Target, a RidA family protein: MGKRGLGKVVHAGREMVWGKGAVAGGFVFLSGAEARADDTDDPVEGVAAQSELALERIKARLEEAGARLDDVVKFVWYLTDRALEQEFYAARDGWLARHAPKLLAERSYASTLLIVGLAKPEMLVEIDCIAWLGVDSRG

Starting antibody Fv, heavy and light variable domains: VH: QVQLQQSGAELSKPGASVKMSCKASGYTFTSYVIHWIKQRPGQGLEWIGYILPYNGKTEYNQNFKDKATLTADKSSSTAYMELSSLTSEDSAVYYCARFSTTRSYWGQGTTLTVSS VL: DIQLTQSPSSLAVSAGDNVTMSCKSSQSLFDYDEDTFLLAWYQQKPGQSPKLLIYWFDDRASGVPDRFTGSGSGTDFTLTISRVQVEDLAIYYCHQDYSGDTFGGGTKLEIK

Co-folded model of the target and the binder:
């Protein structure tokens, strides 16, 4: 089984050199999901909304790869300020409770949270993940 | 229609402080940084710093760290800049601005005159 | 600090001429997330606030005539105005937001 790309990321109408992700060896590797408006490239308001939009984008990209949120084995969460953690946790866990309650309840994924700088000062959160497609994705 | 409305002209004495305002409308004030820019008569644009009203985080041009203080009031959608220890070199037009990737929005400018 | 050096400091041309002005950055402005250079060009007409012309070194802002063209490579960036018109009388500034924010010193365009 070979490597398969998921297509290119587009920011404000320009194709990036990076793809949305890749599928290889039964795993899905996603590029970091950002919470920018498609038309202006501006971040949306606040860490709760940015987290939800980034997670919606992850969900959509997983579906393009033939995966579901329940297939995620690793999340990496990037925040720009430690003070944002509690609002981020509330938004993330609320969103996961609605869209992937089994994943949330079972805690069947690895998790890393980092405090880092991001591309724009208004960006508060970025999220990446790895998913596993299971035995039926192996030829 | 994004608008940035700045406070009126200021006349100040050397050694004093002045606080000018920039009231935002037409967008979510807390989600976007407000930049401040200085332009002395007949001179170019000089970046002072920015503030993100969401959490009050600031970044300053090193030349202005001891001169300018940026604050924001979320309830009135207003950003403020205070300039301290005024000298004649502080006489300028001061702009507030919001820079988007594909657009920019500028206030009309506040003229500060520092004279003895 | 990233420094932007503009040249020339001023130029005077006749209406209908083509003009070129330069902005040189002290370091790369390439951003891998945006896959572009984070350099913009602004036009400031007398008595007015600056107006965005070009973003991401070569993308024209909405409503900007196609006679304004941005280009560049490495650390060297160029604004070209073809068929200059009387209303193009202004000072033109480059701006970077890759690391902090910096404006160039400006190029004053005069129409004879």

The site consists mostly of target loops: a stretch from H11 to W18, an acid-rich run from R36 to G46, and a segment from K120 to L124. Target helices add V47, L84 and E87. Numbering is sequential along each chain shown, and binder residues are marked heavy or light.

All structures and changes in binding described here are predictions, not measurements. Each step modifies the incumbent, the best design up to that point.

## Step 1: light D33→L

Light D33, in CDR-L1, only grazes target M16. The model suggests that D33→L lowers affinity for the target, and the starting design stays. The variant has no reliable pose, and so marginal a contact does not explain the loss.

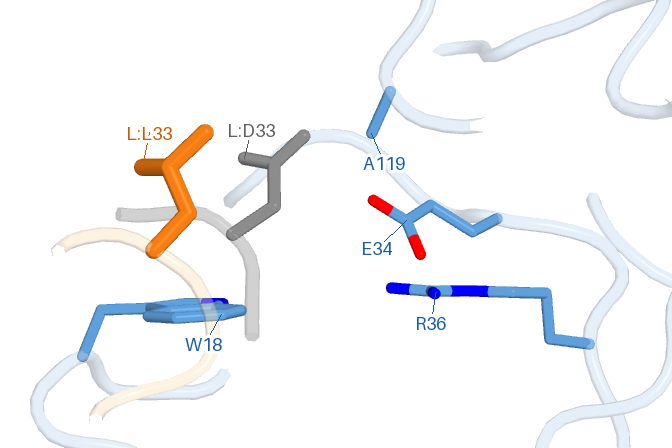
Light D33→L, with the old side chain in gray, the new one in orange, and target W18, E34, R36 and A119 in blue. Each close-up shows one of several predicted models, with close polar atoms joined by dashes; a bond that most other predictions lack is treated as absent in the text.

## Step 2: heavy L52→E and T102→K, light D35→G

Heavy L52 (CDR-H2) brushes target P121, E122 and L124, heavy T102 (CDR-H3) grazes target T40, and light D35 (CDR-L1) rests against target M16 and V17. The predicted interface is far worse than the incumbent's. No dependable pose emerges. A carboxylate near target E122 or the packing lost with glycine could be responsible, but the effects cannot be separated.

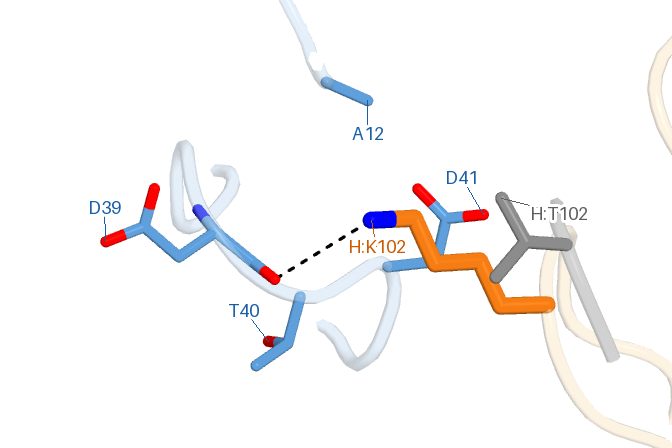
Heavy T102→K with target A12, D39, T40 and D41.

## Step 3: heavy Y54→N

Heavy Y54, in CDR-H2, lies against target L84 and L124 and hydrogen-bonds to target E87. Built from the incumbent, the Y54→N variant is predicted to be much the weaker binder. Its pose is uncertain, but asparagine is probably too short and polar to replace an aromatic ring against the leucines.

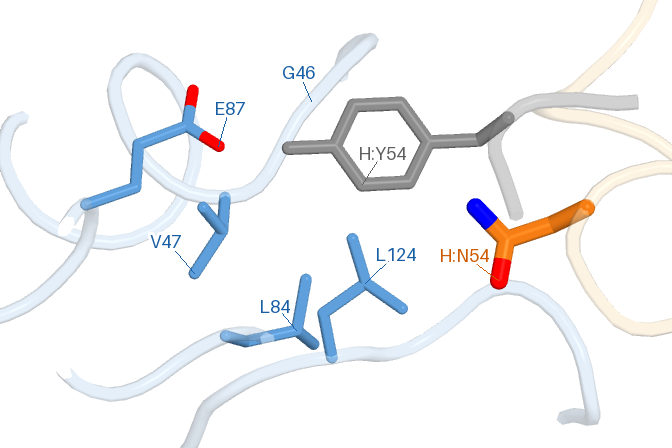
Heavy Y54→N with target V47, L84, E87 and L124.

## Step 4: heavy K57→Y, light E34→R and D58→Y

Heavy K57 (CDR-H2) just reaches target T80. Light E34 (CDR-L1) hydrogen-bonds to target H11 and pairs with target R36, though it lies near the like charge of target D41. Light D58 (CDR-L2) forms a salt bridge with target R14.

Modelled engagement of the target wanes. The variant cannot be placed reliably. Removing the acidic partners of the target arginines is a plausible cause, although no substitution is isolated.

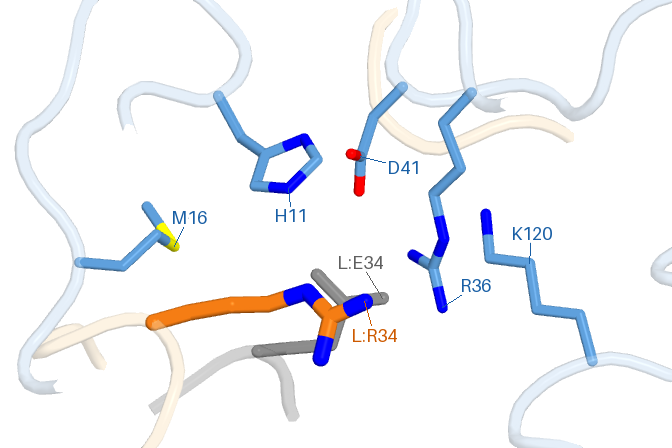
Light E34→R with target H11, M16, R36, D41 and K120.

## Step 5: light D35→E

This substitution lengthens the acidic side chain that contacts target M16 and V17. The model suggests that it leaves affinity lower than before, so the starting design remains the incumbent. There is no trustworthy pose, but because charge is conserved, the loss may reflect a need for aspartate's shorter reach.

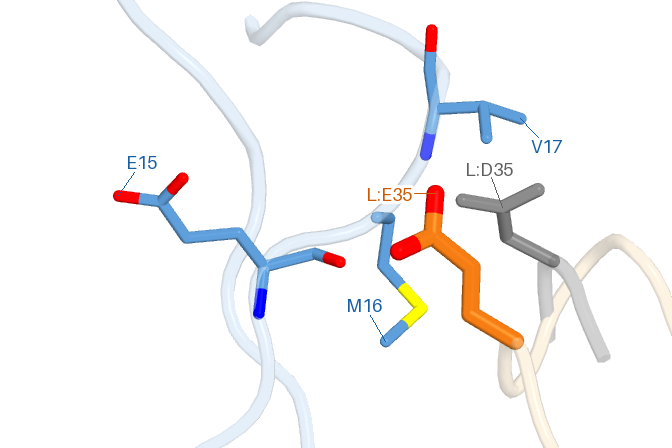
Light D35→E with target E15, M16 and V17.

## Step 6: heavy L52→F, light D33→A and L38→E

Heavy L52 lightly touches target P121, E122 and L124, light D33 grazes target M16, and light L38 (CDR-L1) has no consistent contact. The predicted interface is better than the incumbent's, and all three substitutions are carried forward.

Heavy F52 now sits against target E122 and L124. Light A33 skims target M16, V17 and W18, while light E38 has no steady partner. Fuller packing by the phenyl ring may contribute, but the gain belongs to the set.

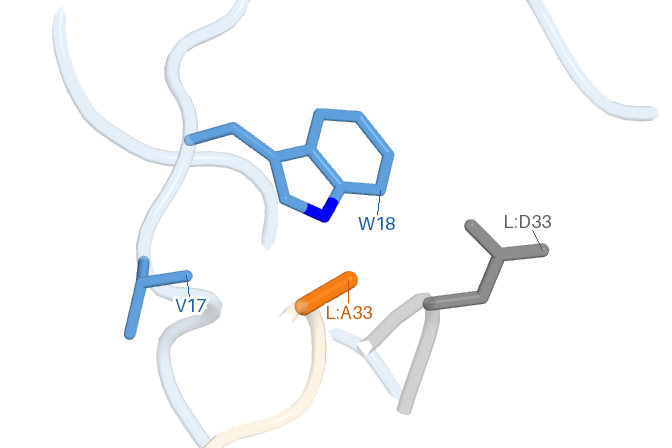
Light D33→A with target V17 and W18, the old binder laid onto the new pose.

## Step 7: heavy Y32→F and F99→M, light E34→L

Heavy Y32 (CDR-H1) contacts target D42, E45 and E122 and hydrogen-bonds to the target P43 backbone. Heavy F99 (CDR-H3) brushes target E122. Light E34 touches target M16 and bridges to target R36, close to target D41. The variant is predicted to bind about as strongly as the incumbent and is not adopted.

Heavy F32 keeps only target E45, light L34 keeps only target M16, and heavy M99 makes no stable contact. Relief of repulsion near target D41 may offset the lost polar bonds.

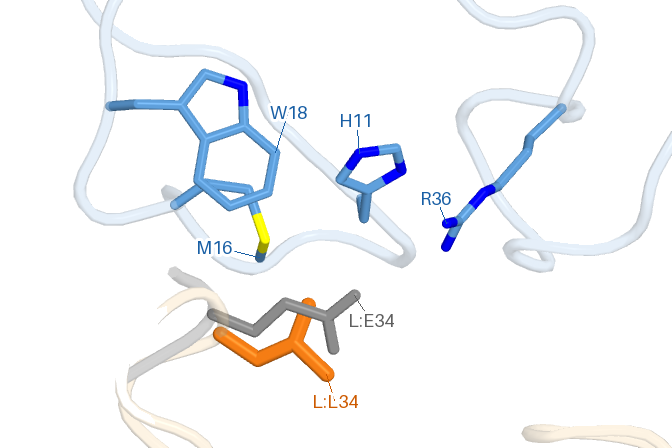
Light E34→L with target H11, M16, W18 and R36.

## Step 8: heavy Y54→F and T102→M, light Y32→T

Heavy Y54 contacts target L84 and hydrogen-bonds to target E87, heavy T102 bonds to the target T40 backbone, and light Y32 (CDR-L1) grazes target V17. Computed engagement weakens, and the incumbent stands.

Heavy F54 still meets target L84, heavy M102 lies against target A12 and T40, and light T32 still grazes target V17. Elsewhere, heavy Y50 loses target P121 and light W56 loses target H11. Both hydrogen bonds are gone, and nonpolar contact apparently does not compensate.

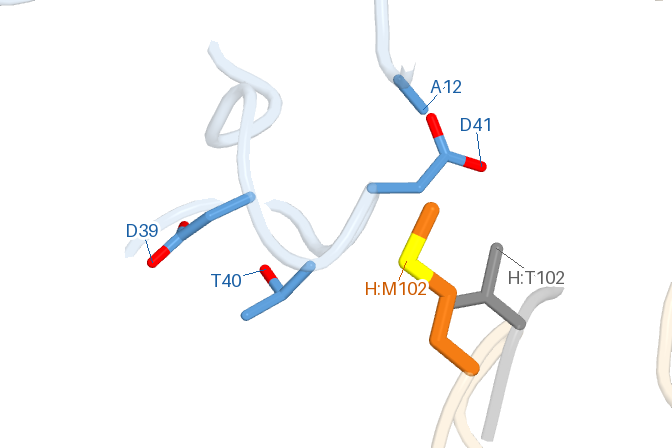
Heavy T102→M with target A12, D39, T40 and D41.

## Step 9: heavy S31→N and Y54→R, light A33→T

Heavy S31 (CDR-H1) rests on target E45, heavy Y54 engages target L84 and E87, and light A33 skims target M16, V17 and W18. The model suggests that the substitutions leave affinity far lower. It yields no reliable pose. Losing the tyrosine is a likely factor given step 3, though the other changes may contribute.

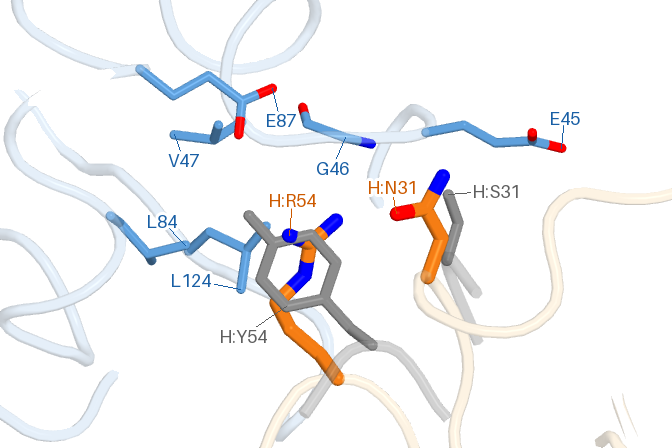
Heavy Y54→R and S31→N with target E45, V47, L84, E87 and L124.

## Step 10: heavy Y32→R

Heavy Y32 lies among target D42, E45 and E122 and bonds to the target P43 backbone. The predicted interface for Y32→R is better than the incumbent's, and the substitution is kept.

Heavy R32 retains contact with target D42 and E122 and trades the backbone bond for a salt bridge to D42. A long, positive side chain probably suits this acidic patch better than a neutral ring.

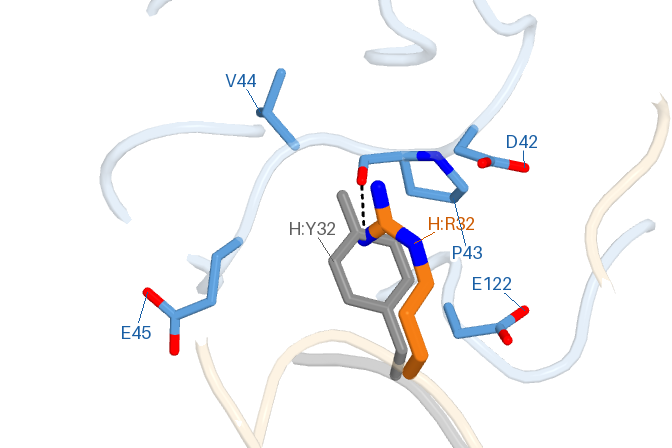
Heavy Y32→R with target D42, P43, E45 and E122.

## Step 11: heavy F52→I

Heavy F52 sits against target E122. Built from the incumbent, the F52→I variant is predicted to be a far weaker binder, so phenylalanine stays.

Heavy I52 only brushes target P121, and heavy Y54 loses a hydrogen bond to the target V47 backbone. Like the original leucine, isoleucine makes marginal contact, suggesting that the larger ring fills this space and helps seat CDR-H2.

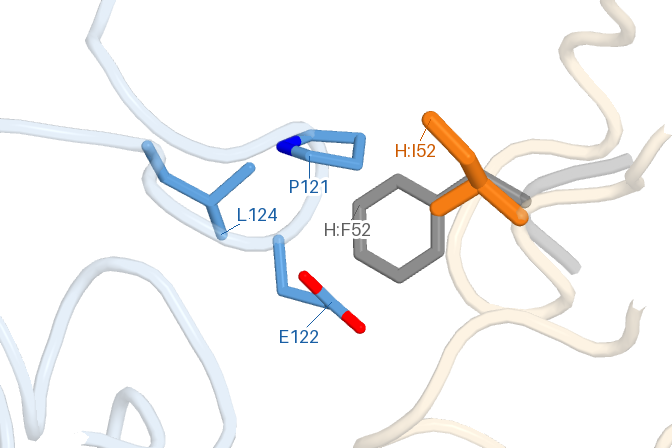
Heavy F52→I with target P121, E122 and L124.

## Step 12: heavy S100→D and T102→S

In CDR-H3, heavy S100 hydrogen-bonds to target D42, and heavy T102 just touches target T40. Predicted engagement intensifies, and the variant becomes the incumbent.

Heavy D100 contacts target D38 and D39 and bonds to the D39 backbone. Heavy S102 bonds to target D39 through both backbone and side chain. Heavy R32 releases target D42, which now meets heavy Y27 and the heavy T28 backbone, while heavy V2 reaches target D41. Charge alone argues against an aspartate here, so the rearranged contacts presumably outweigh the repulsion. Neither substitution is tested alone.

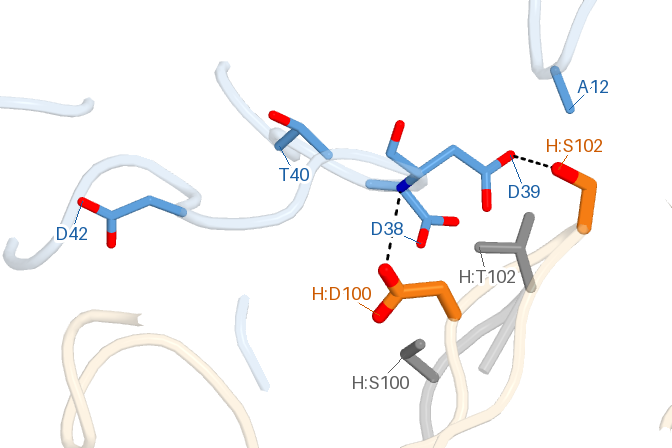
Heavy S100→D and T102→S with target D38, D39, T40 and D42.

## Step 13: heavy R103→H, light A33→I and W56→S

Heavy R103 (CDR-H3) lies against target D39, bonds to its backbone and forms a salt bridge with target D41. Light A33 grazes target W18, and light W56 (CDR-L2) covers target H11, A12, R14 and M16. The model suggests a large fall in affinity, and the incumbent stays.

Light I33 packs against target W18, but heavy H103 and light S56 lack steady contacts. Heavy V2, Y27 and T28 lose their gains from step 12, and light E34 approaches the like-charged target E34. Losing anchors on both chains probably outweighs the added packing.

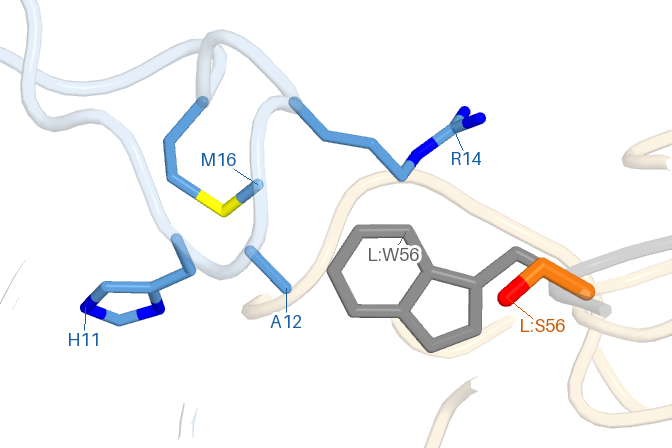
Light W56→S with target H11, A12, R14 and M16.

## Step 14: heavy V33→M, light A33→T

Heavy V33 (CDR-H1) rests on target P121 and E122, and its backbone hydrogen-bonds to that glutamate. Light A33 brushes target W18. The predicted interface is far worse than the incumbent's, and neither substitution is kept.

Heavy M33 retains the packing but not the backbone bond. Heavy R32 loses a salt bridge to target E122, and heavy Y50 loses target P121. Light T33 and E34 now contact target A119 and K120, respectively. The longer methionine may displace this target loop, although the threonine could also be responsible.

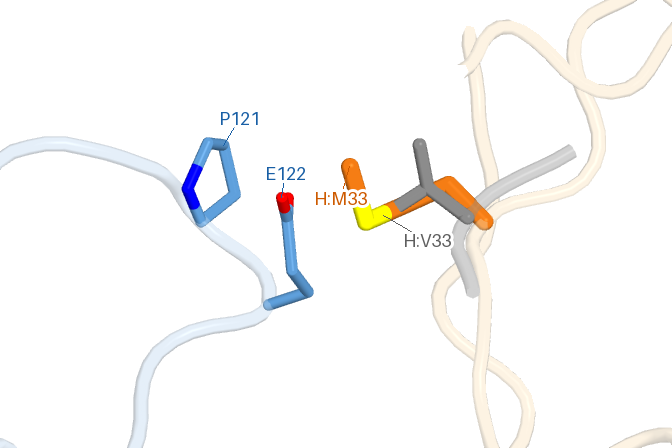
Heavy V33→M with target P121 and E122.

## Resulting design

The best design is that of step 12, carrying heavy Y32→R, L52→F, S100→D and T102→S with light D33→A and L38→E. It is predicted to bind far better than the start, with moderate confidence in the modelled interface.

Final sequence: VH: QVQLQQSGAELSKPGASVKMSCKASGYTFTSRVIHWIKQRPGQGLEWIGYIFPYNGKTEYNQNFKDKATLTADKSSSTAYMELSSLTSEDSAVYYCARFDTSRSYWGQGTTLTVSS VL: DIQLTQSPSSLAVSAGDNVTMSCKSSQSLFDYAEDTFELAWYQQKPGQSPKLLIYWFDDRASGVPDRFTGSGSGTDFTLTISRVQVEDLAIYYCHQDYSGDTFGGGTKLEIK

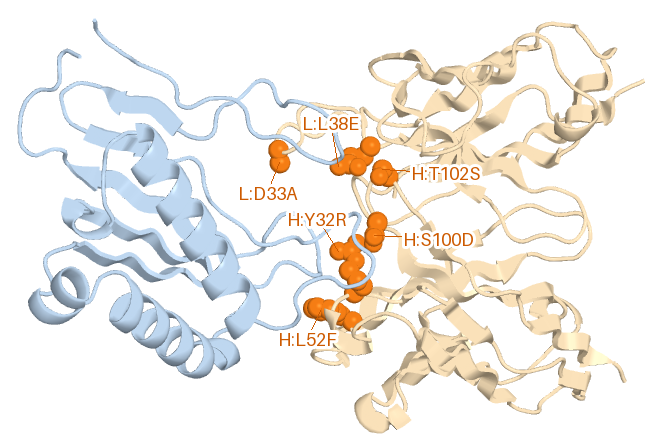
The final complex, with the target in pale blue, the binder in pale orange and the side chains that differ from the start as orange spheres.

## What the target asks of a binder

Around target P121, E122, L124 and L84, the predictions favor phenylalanine at heavy 52 and tyrosine at heavy 54. Beside the acidic loop they favor arginine at heavy 32, which finally pairs with target D38 and E122. Single substitutions support all three.

Grouped substitutions point to a compact valine at heavy 33 and a hydrogen-bonding CDR-H3, with heavy D100, S102 and R103 engaging target D38 to D41. On the light chain, the favored design lays the broad ring of W56 across target H11, A12, R14 and M16 and keeps a short aspartate at 35. Light E34, E38 and D59 pair with target R36, K120 and R14, respectively, although the first pairing appears dispensable in step 7.

The predictions disfavor shrinking the aromatic anchors and give no support to enlarging heavy V33 or light A33. Near the acidic loop, they appear to reward backbone hydrogen bonding and fit as well as complementary charge.